Sequence variants of a minibinder against 6-carboxy-5,6,7,8-tetrahydropterin synthase

The starting design was an 88-residue helical minibinder, modelled with its third helix lying against 6-carboxy-5,6,7,8-tetrahydropterin synthase from Maricaulaceae.

Target sequence: MMLISAQVNIEAAHFTPFGADDDARRQIHGHSYLVRAWVAAEPGVEDLDRLRDDLTTVAQPLDHALLNEVEGLAGPSMEAIADFVAQRLAPLWPGLRKVSVARPTLGYEVIRELV

Starting design: GVSVVDRIRYALPGMGPARDSFMNRVDENPPKSPEQERRWRKALIDLIIARGGFREGDIDEAEFRRRLRRIRREAPDFPRFILEELSQ

Backbone model:
């Protein structure tokens, strides 16, 4: 048994209720996120392509969206993105082990483990 | 959902007379149809994402300018004064 993985980059906007009064703050911001998933599976070219395609599909509602308004997203956070993706990917991939969401420019990463 | 006018309000920095004057102009130029509003919502989100990516170093200036040109091409009726204000 091996872990296979795939990743997709998404870009999204969100706003917070704080920050309106200082120079660095904007109420609405845009970020790039790197979303990865790991699945326990036998590796194969078709399986890897399918994982990437499935990950891309489940993440599509987040891409170029205002996260505050995405149906089924608990909030506009990296944690919520990870949960959103995991919830939608797990039925397609019973061997799903974890999902991560990263902001590589800042070096931040959130990992949602399943199991 | 939140109107395109409200989304512009959320994206605008600061407070004061210049902001108020800009928002008055936005309020006087609402989208004229559901189709136009949908197109402007997309343009606004794309603009905010491009601005954030440029400011955070996710994209360079050449890519930022390409994205601005794409927004203008895909939403030619999106008000130029809004695009110019929010792209700085």
């Amino acid at each position: 048994m091996m872990l296979i993985s795939a990743q997709v980059n998404i870009e999204a906007a969100h706003f917070t209720p704080f920050g309106a009064d200082d120079d660095a703050r904007r109420q609405i911001h845009g970020h790039s996120y790197l979303v990865r998933a790991w699945v326990a599976a036998e590796p194969g070219v078709e399986d890897l392509d399918r994982l990437r395609d499935d990950l891309t599909t489940v993440a599509q509602p987040l891409d170029h969206a205002l996260l505050n308004e995405v149906e089924g997203l608990a909030g506009p956070s990296m944690e919520a993105i990870a949960d959103f993706v995991a919830q939608r990917l797990a039925p397609l991939w019973p061997g799903l082990r974890k999902v991560s969401v990263a902001r590589p420019t800042l070096g931040y990463e959130v990992i949602r483990e399943l199991v | 959902g939140v109107s395109v006018v409200d989304r512009i309000r959320y994206a605008l920095p600061g407070m004061g007379p210049a902001r108020d004057s800009f928002m008055n102009r936005v309020d006087e130029n609402p989208p004229k149809s559901p189709e136009q509003e949908r197109r402007w919502r997309k343009a606004l989100i794309d603009l905010i994402i491009a601005r954030g990516g440029f400011r955070e170093g996710d994209i360079d200036e050449a890519e930022f300018r390409r994205r601005l040109r794409r927004i203008r091409r895909e939403a030619p009726d999106f008000p130029r004064f809004i695009l110019e204000e929010l792209s700085q």

On helix 3, Ile45 rested against target His64, Ile48 against target Ile28 and His29, and Ile49 against target Glu11, Ala12 and His64. Polar contacts surrounded this core, including salt bridges from Arg7 to target Glu69, Glu56 to target Arg103, and Arg67 to target Glu11.

All structures and binding effects described here were calculated, and only experiments could confirm them. Each step was compared with its parent, the best design up to that point. Residues belong to the binder unless marked as the target's.

Step 1. Gly53→Val added a side chain at a helix 3 position that had only grazed target Gly30. The variant was predicted to bind better and became the parent. Val53 packed against His31 and Ser32 on a target strand, while Asp58 lost its contact with that serine. The small branched group probably covered surface that glycine had left open.

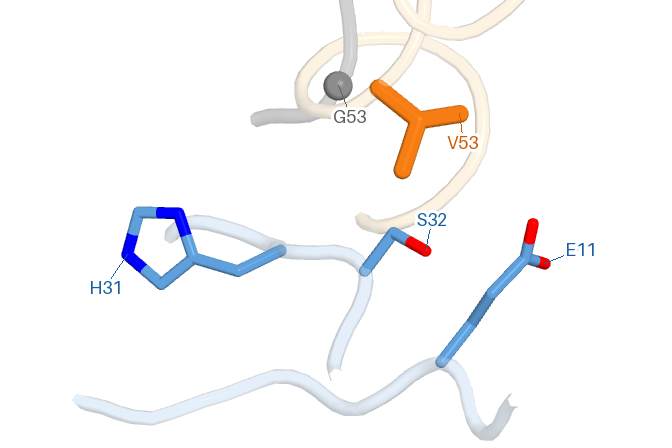
Gly53→Val, with the old residue in gray, the new side chain in orange, and target Glu11, His31 and Ser32 in blue. Only one of the repeated predictions is pictured each time, with dashes for its possible hydrogen bonds; the text counts only contacts that most of the models share.

Step 2. Glu56→Asp was paired with Asp58→Leu. Glu56 had hydrogen-bonded to target His31 besides bridging to target Arg103, and Asp58, in the following loop, had hydrogen-bonded to target Thr105. The pair was predicted to be neutral and was not kept. Asp56 lost its polar interactions, a cost perhaps offset by Leu58 packing against target Thr105.

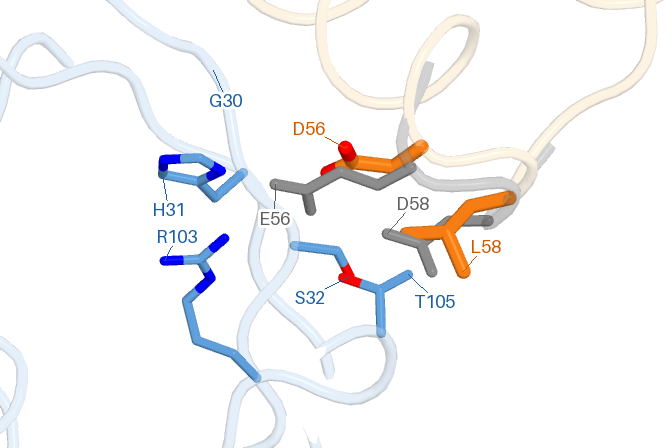
Glu56→Asp and Asp58→Leu with target His31, Arg103 and Thr105.

Step 3. The same polar contacts were varied with Glu56→Asp and Asp58→Ile. Expected affinity hardly moved, and the parent stayed. This time Asp56 reached target His31 and Arg103, Ile58 lay against target Ser32 and Thr105, and Val53 also met target Glu11. Nonpolar contact at position 58 seemed an even trade for the hydrogen bond.

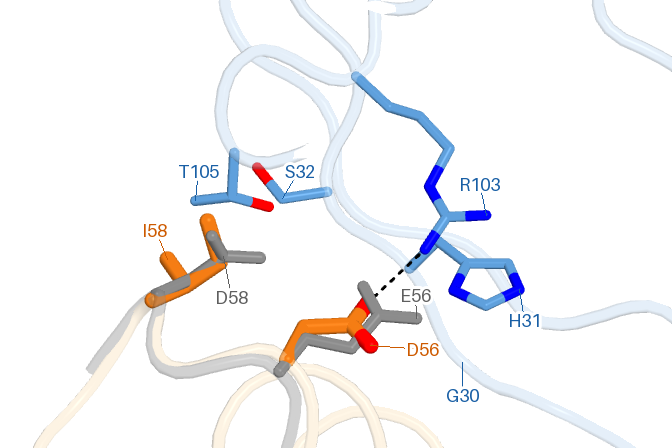
Glu56→Asp and Asp58→Ile with target His31, Ser32, Arg103 and Thr105.

Step 4. Helix 3 received Asp46→Arg, Val53→Met and Glu56→Arg. Asp46 had brushed target His64, Val53 had covered target His31 and Ser32, and Glu56 had engaged target His31 and Arg103. The variant was predicted to bind far worse and was dropped. Arg46 leaned on target His64, and Met53 shifted to target Glu11. Arg56 hydrogen-bonded to target His31 and the target Gly30 backbone, but brought positive charge close to target Arg103. Repulsion was a plausible cause, although it was not isolated.

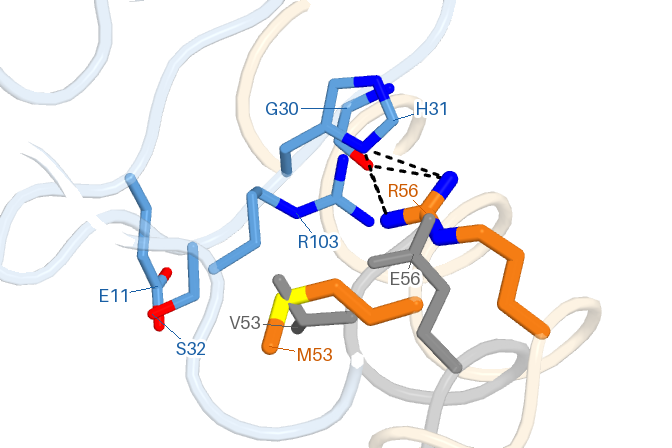
Glu56→Arg and Val53→Met with target Glu11, Gly30, His31 and Arg103.

Step 5. Gly1→Tyr altered a terminus with no lasting target contact, and Ile49→Arg replaced the side chain lying on target Glu11, Ala12 and His64. Computed to be strongly unfavorable, the pair was discarded. Arg49 kept those neighbours and even added a salt bridge to target Glu11 and a hydrogen bond to target His64. Tyr1 skimmed target Glu69, and a backbone hydrogen bond between Leu12 and target Gln27 disappeared. Partly burying a charge may have cost more than the new bonds returned.

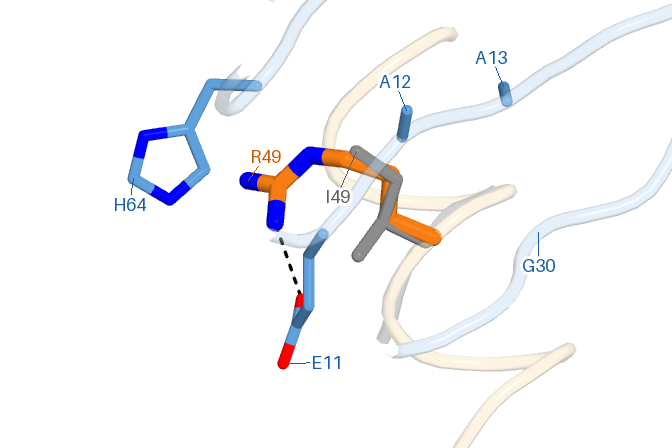
Ile49→Arg with target Glu11, Ala12 and His64.

Step 6. Arg7→Tyr in helix 1 and Arg67→Lys in helix 4 changed the salt-bridge partners of target Glu69 and Glu11, respectively. Arg7 had also touched target Ile28 and Leu66. The mutations were predicted to be harmless but offered no gain and were left out. Tyr7 preserved the packing and hydrogen-bonded to target Glu69, while Lys67 kept its bridge, suggesting adequate substitutes. The Leu12 bond vanished here too, so its loss alone was unlikely to explain step 5.

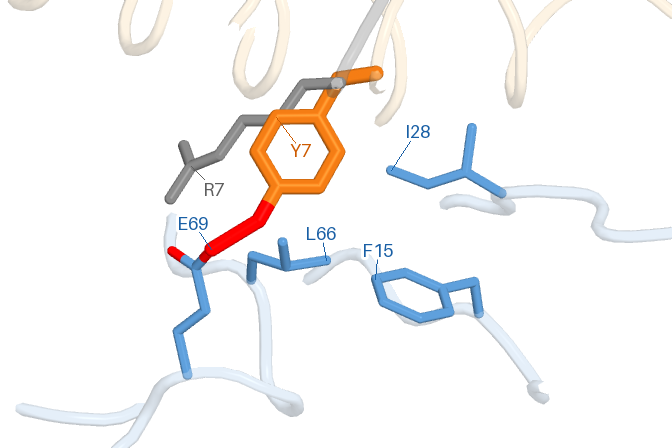
Arg7→Tyr with target Ile28, Leu66 and Glu69.

Step 7. Ile49→Thr alone placed a smaller, more polar residue against target Glu11, Ala12 and His64. This was expected to reduce affinity sharply, and isoleucine was retained. Thr49 reached only target Glu11. Together with step 5, this suggested that the site needed nonpolar bulk.

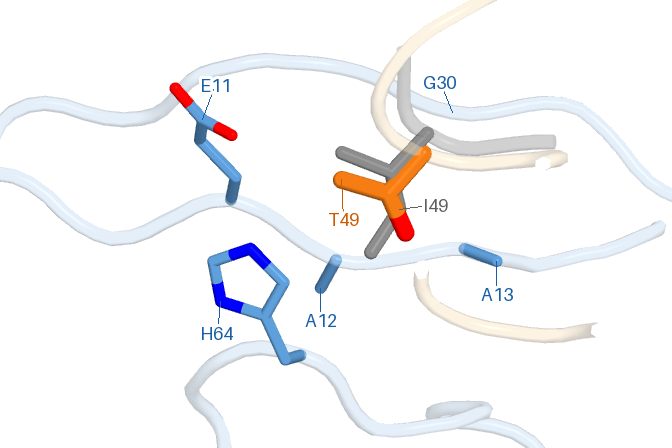
Ile49→Thr with target Glu11, Ala12 and His64.

Step 8. Gly14→Leu changed a loop residue in glancing contact with target Gln27. Predicted binding was about the same, so the parent stood. Leu14 found no stable partner on the target, presumably because it lay outside the interface.

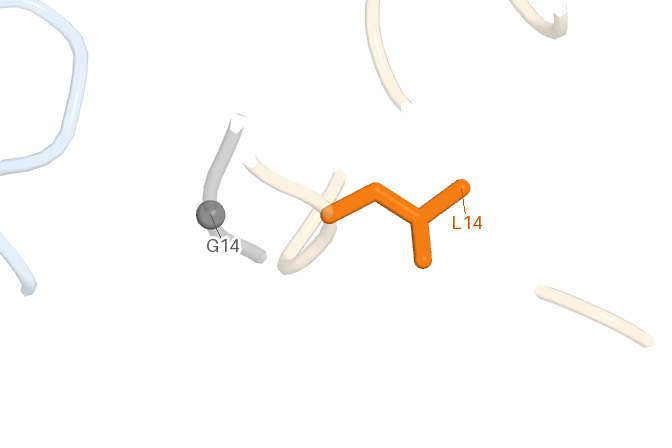
Gly14→Leu, with no target residue near enough to be drawn.

Step 9. Arg7→Lys was combined with Arg41→Lys and Leu44→Phe on helix 3. Of the old residues, only Arg7 had consistently engaged the target, at its Ile28, Leu66 and Glu69. The set was predicted to be beneficial and was carried forward. Phe44 now reached target Ile28, and Lys7 kept target Ile28 and the salt bridge while Ile45 took over the contact with target Leu66. Lys41 remained uninvolved. The aromatic ring may have extended the hydrophobic core, but its contribution was not tested alone.

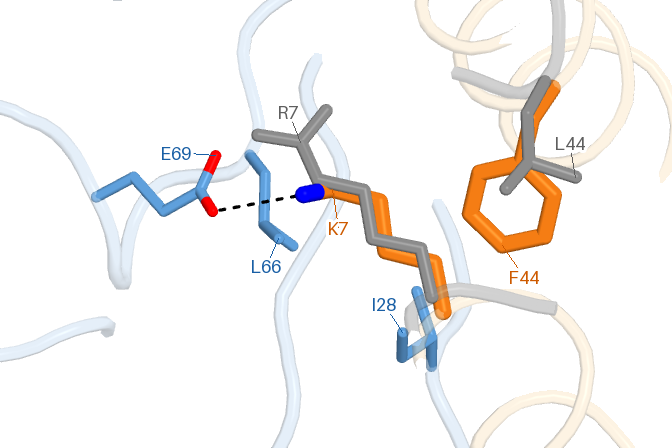
Arg7→Lys and Leu44→Phe with target Ile28, Leu66 and Glu69.

Step 10. Val2→Ala, Phe44→Gln and Glu56→Ala were made together. Val2 had formed a backbone hydrogen bond with target Glu69, Phe44 had rested on target Ile28, and Glu56 had bonded to target His31 and Arg103. The combination was predicted to be deleterious and was rejected. Ala2 kept the backbone bond, but Gln44 left the interface and Ala56 merely grazed target Thr105. Either loss could have mattered, though step 2 had tolerated losing the bonds at position 56.

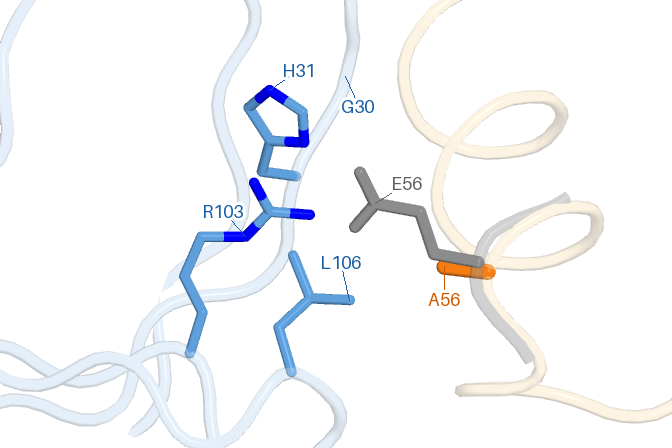
Glu56→Ala with target Gly30, His31 and Arg103.

Step 11. Gly1→Ser and Val2→Ile modified the N-terminus, where Gly1 had lightly touched target Glu69 beside the backbone bond from Val2. The pair was expected to enhance affinity and entered the parent. Ser1 hydrogen-bonded to target Glu69, and Ile2 packed against it while preserving the backbone bond. Either or both may have secured the terminus on this target helix.

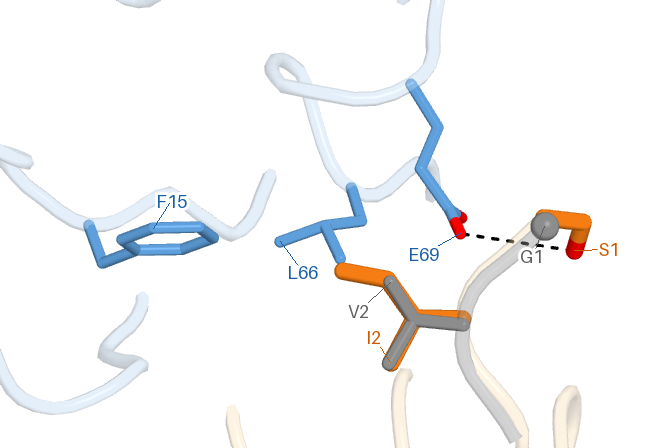
Gly1→Ser and Val2→Ile with target Phe15, Leu66 and Glu69.

Step 12. Glu56→Asp, now on its own, shortened the partner of target His31 and Arg103. It was predicted to be neutral, and glutamate stayed. Asp56 maintained the hydrogen bond and the salt bridge, implying that either acidic side chain could serve.

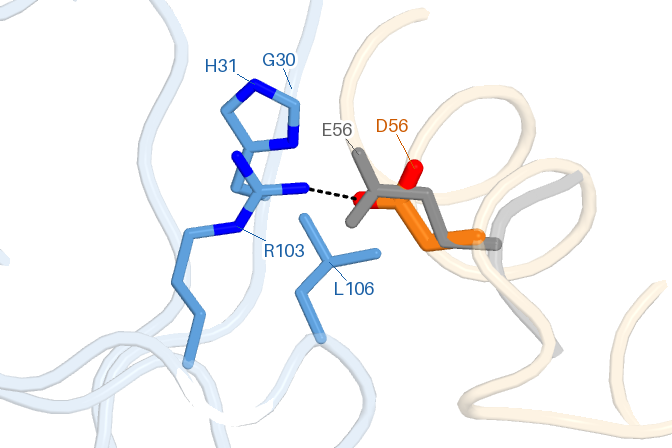
Glu56→Asp with target Gly30, His31 and Arg103.

Step 13. Ile48→Leu and Asp58→Val replaced a residue seated on target Ile28 and His29 and another bonded to target Thr105. The result was computed to be unfavorable and was set aside. Leu48 no longer touched target His29, Val58 lay against target Ser32 instead, and Ile45 lost target His64. Since nonpolar residues at position 58 had been tolerated in steps 2 and 3, the altered branching at position 48 was the likelier cause.

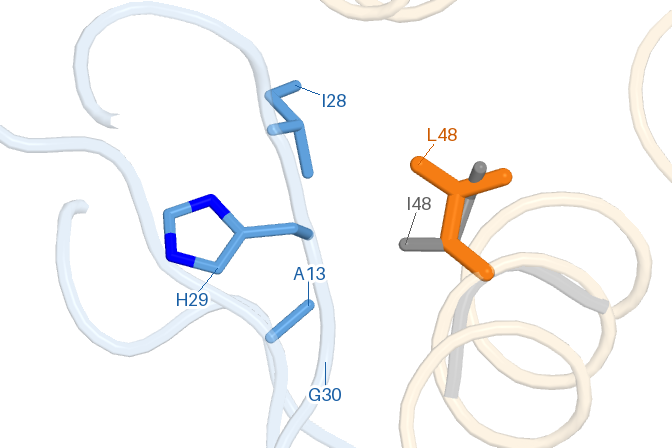
Ile48→Leu with target Ile28 and His29.

Step 14. Ala11→Phe, Met23→Leu and Gly52→Asp spanned helices 1 to 3. Ala11 had skimmed target Gln27 and Ile28, Gly52 had brushed target Gly30, and Met23 had lacked a firm contact. This variant was predicted to bind worse and was not adopted. Phe11 packed against target Phe15 and Ile28, and Asp52 against target His29 and Gly30, each also hydrogen-bonding to the target backbone. Leu23 stayed clear, while target His64 gained a bond from Asp46 but lost Ile45. The added contacts did not explain the decline, though the larger residues may have disturbed the seating of helix 3.

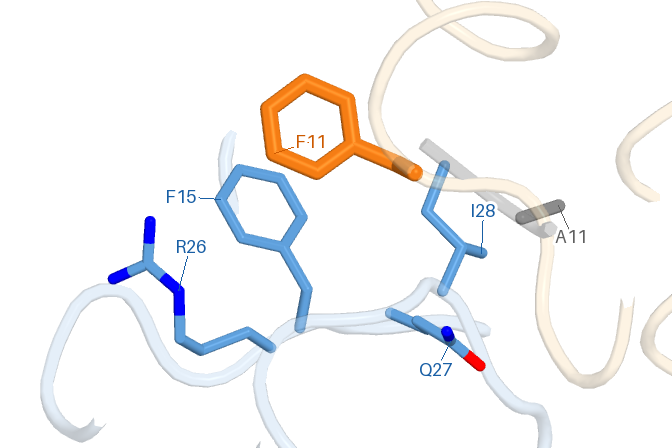
Ala11→Phe with target Phe15, Gln27 and Ile28.

Step 15. Lys7→His and Asp58→His changed the residues bonded to target Glu69 and Thr105, respectively. They were predicted to be very harmful, leaving the parent in place. His7 packed against target Ile28 and Leu66 without a salt bridge, His58 against target Ser32 and Thr105 without a hydrogen bond, and Ile45 again lost target His64. Arginine, lysine and tyrosine at position 7 had all bonded to target Glu69, so losing that link may have contributed.

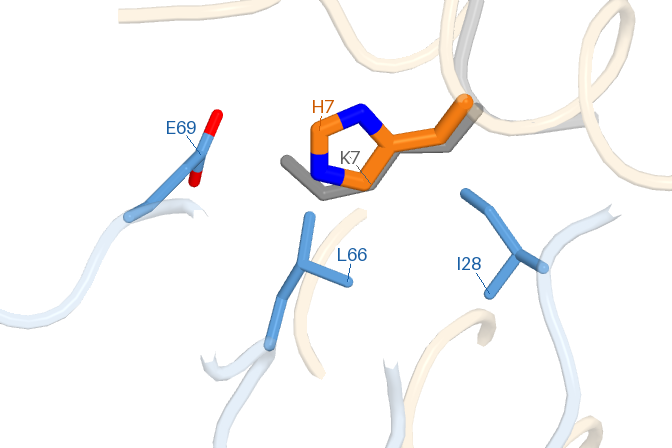
Lys7→His with target Ile28, Leu66 and Glu69.

Step 16. Asn24→Glu added a charge on helix 2, at a site with no persistent target contact. Computed binding was essentially unchanged, and the mutation was not kept. Glu24 also stayed off the target, which probably accounted for the result.

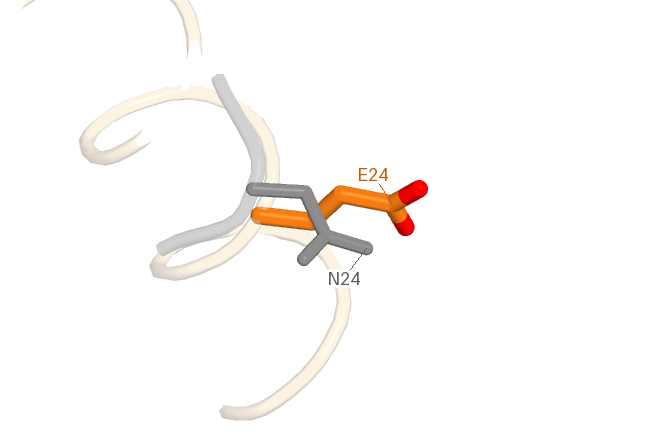
Asn24→Glu, with no target residue within drawing range.

The best design was that of step 11, which was predicted to bind far better than the start and had a confidently modelled interface. It carried Gly1→Ser, Val2→Ile, Arg7→Lys, Arg41→Lys, Leu44→Phe and Gly53→Val.

Final design: SISVVDKIRYALPGMGPARDSFMNRVDENPPKSPEQERRWKKAFIDLIIARGVFREGDIDEAEFRRRLRRIRREAPDFPRFILEELSQ

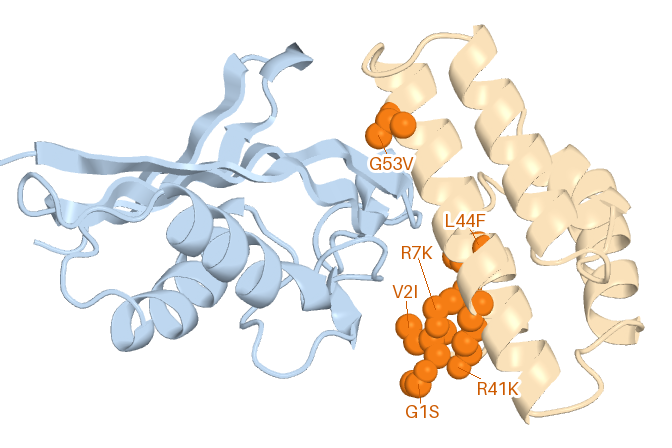
The final complex, with the target in pale blue, the binder in pale orange, and side chains that differ from the start as orange spheres.

For this target, the predictions favored a nonpolar face on helix 3: Phe44 and Ile48 on target Ile28, Ile45 on the target loop from His64 to Leu66, Ile49 on target Glu11, Ala12 and His64, and Val53 on target His31 and Ser32. Single mutations gave the clearest support to Ile49 and Val53. Tyr10 added packing and a backbone hydrogen bond at target Ile28.

Around that face, the favored designs engaged target Glu69 through Ser1, Ile2 and a long hydrogen-bond donor at position 7. They also placed an acidic residue at position 56 near target Arg103 and a basic one at position 67 near target Glu11. The predictions argued against a small polar residue at position 49 and, less certainly because the mutations were combined, against arginine at 49 or 56, leucine at 48, histidines at 7 and 58, added bulk at 11 and 52, and giving up the contacts at 44 and 56 together.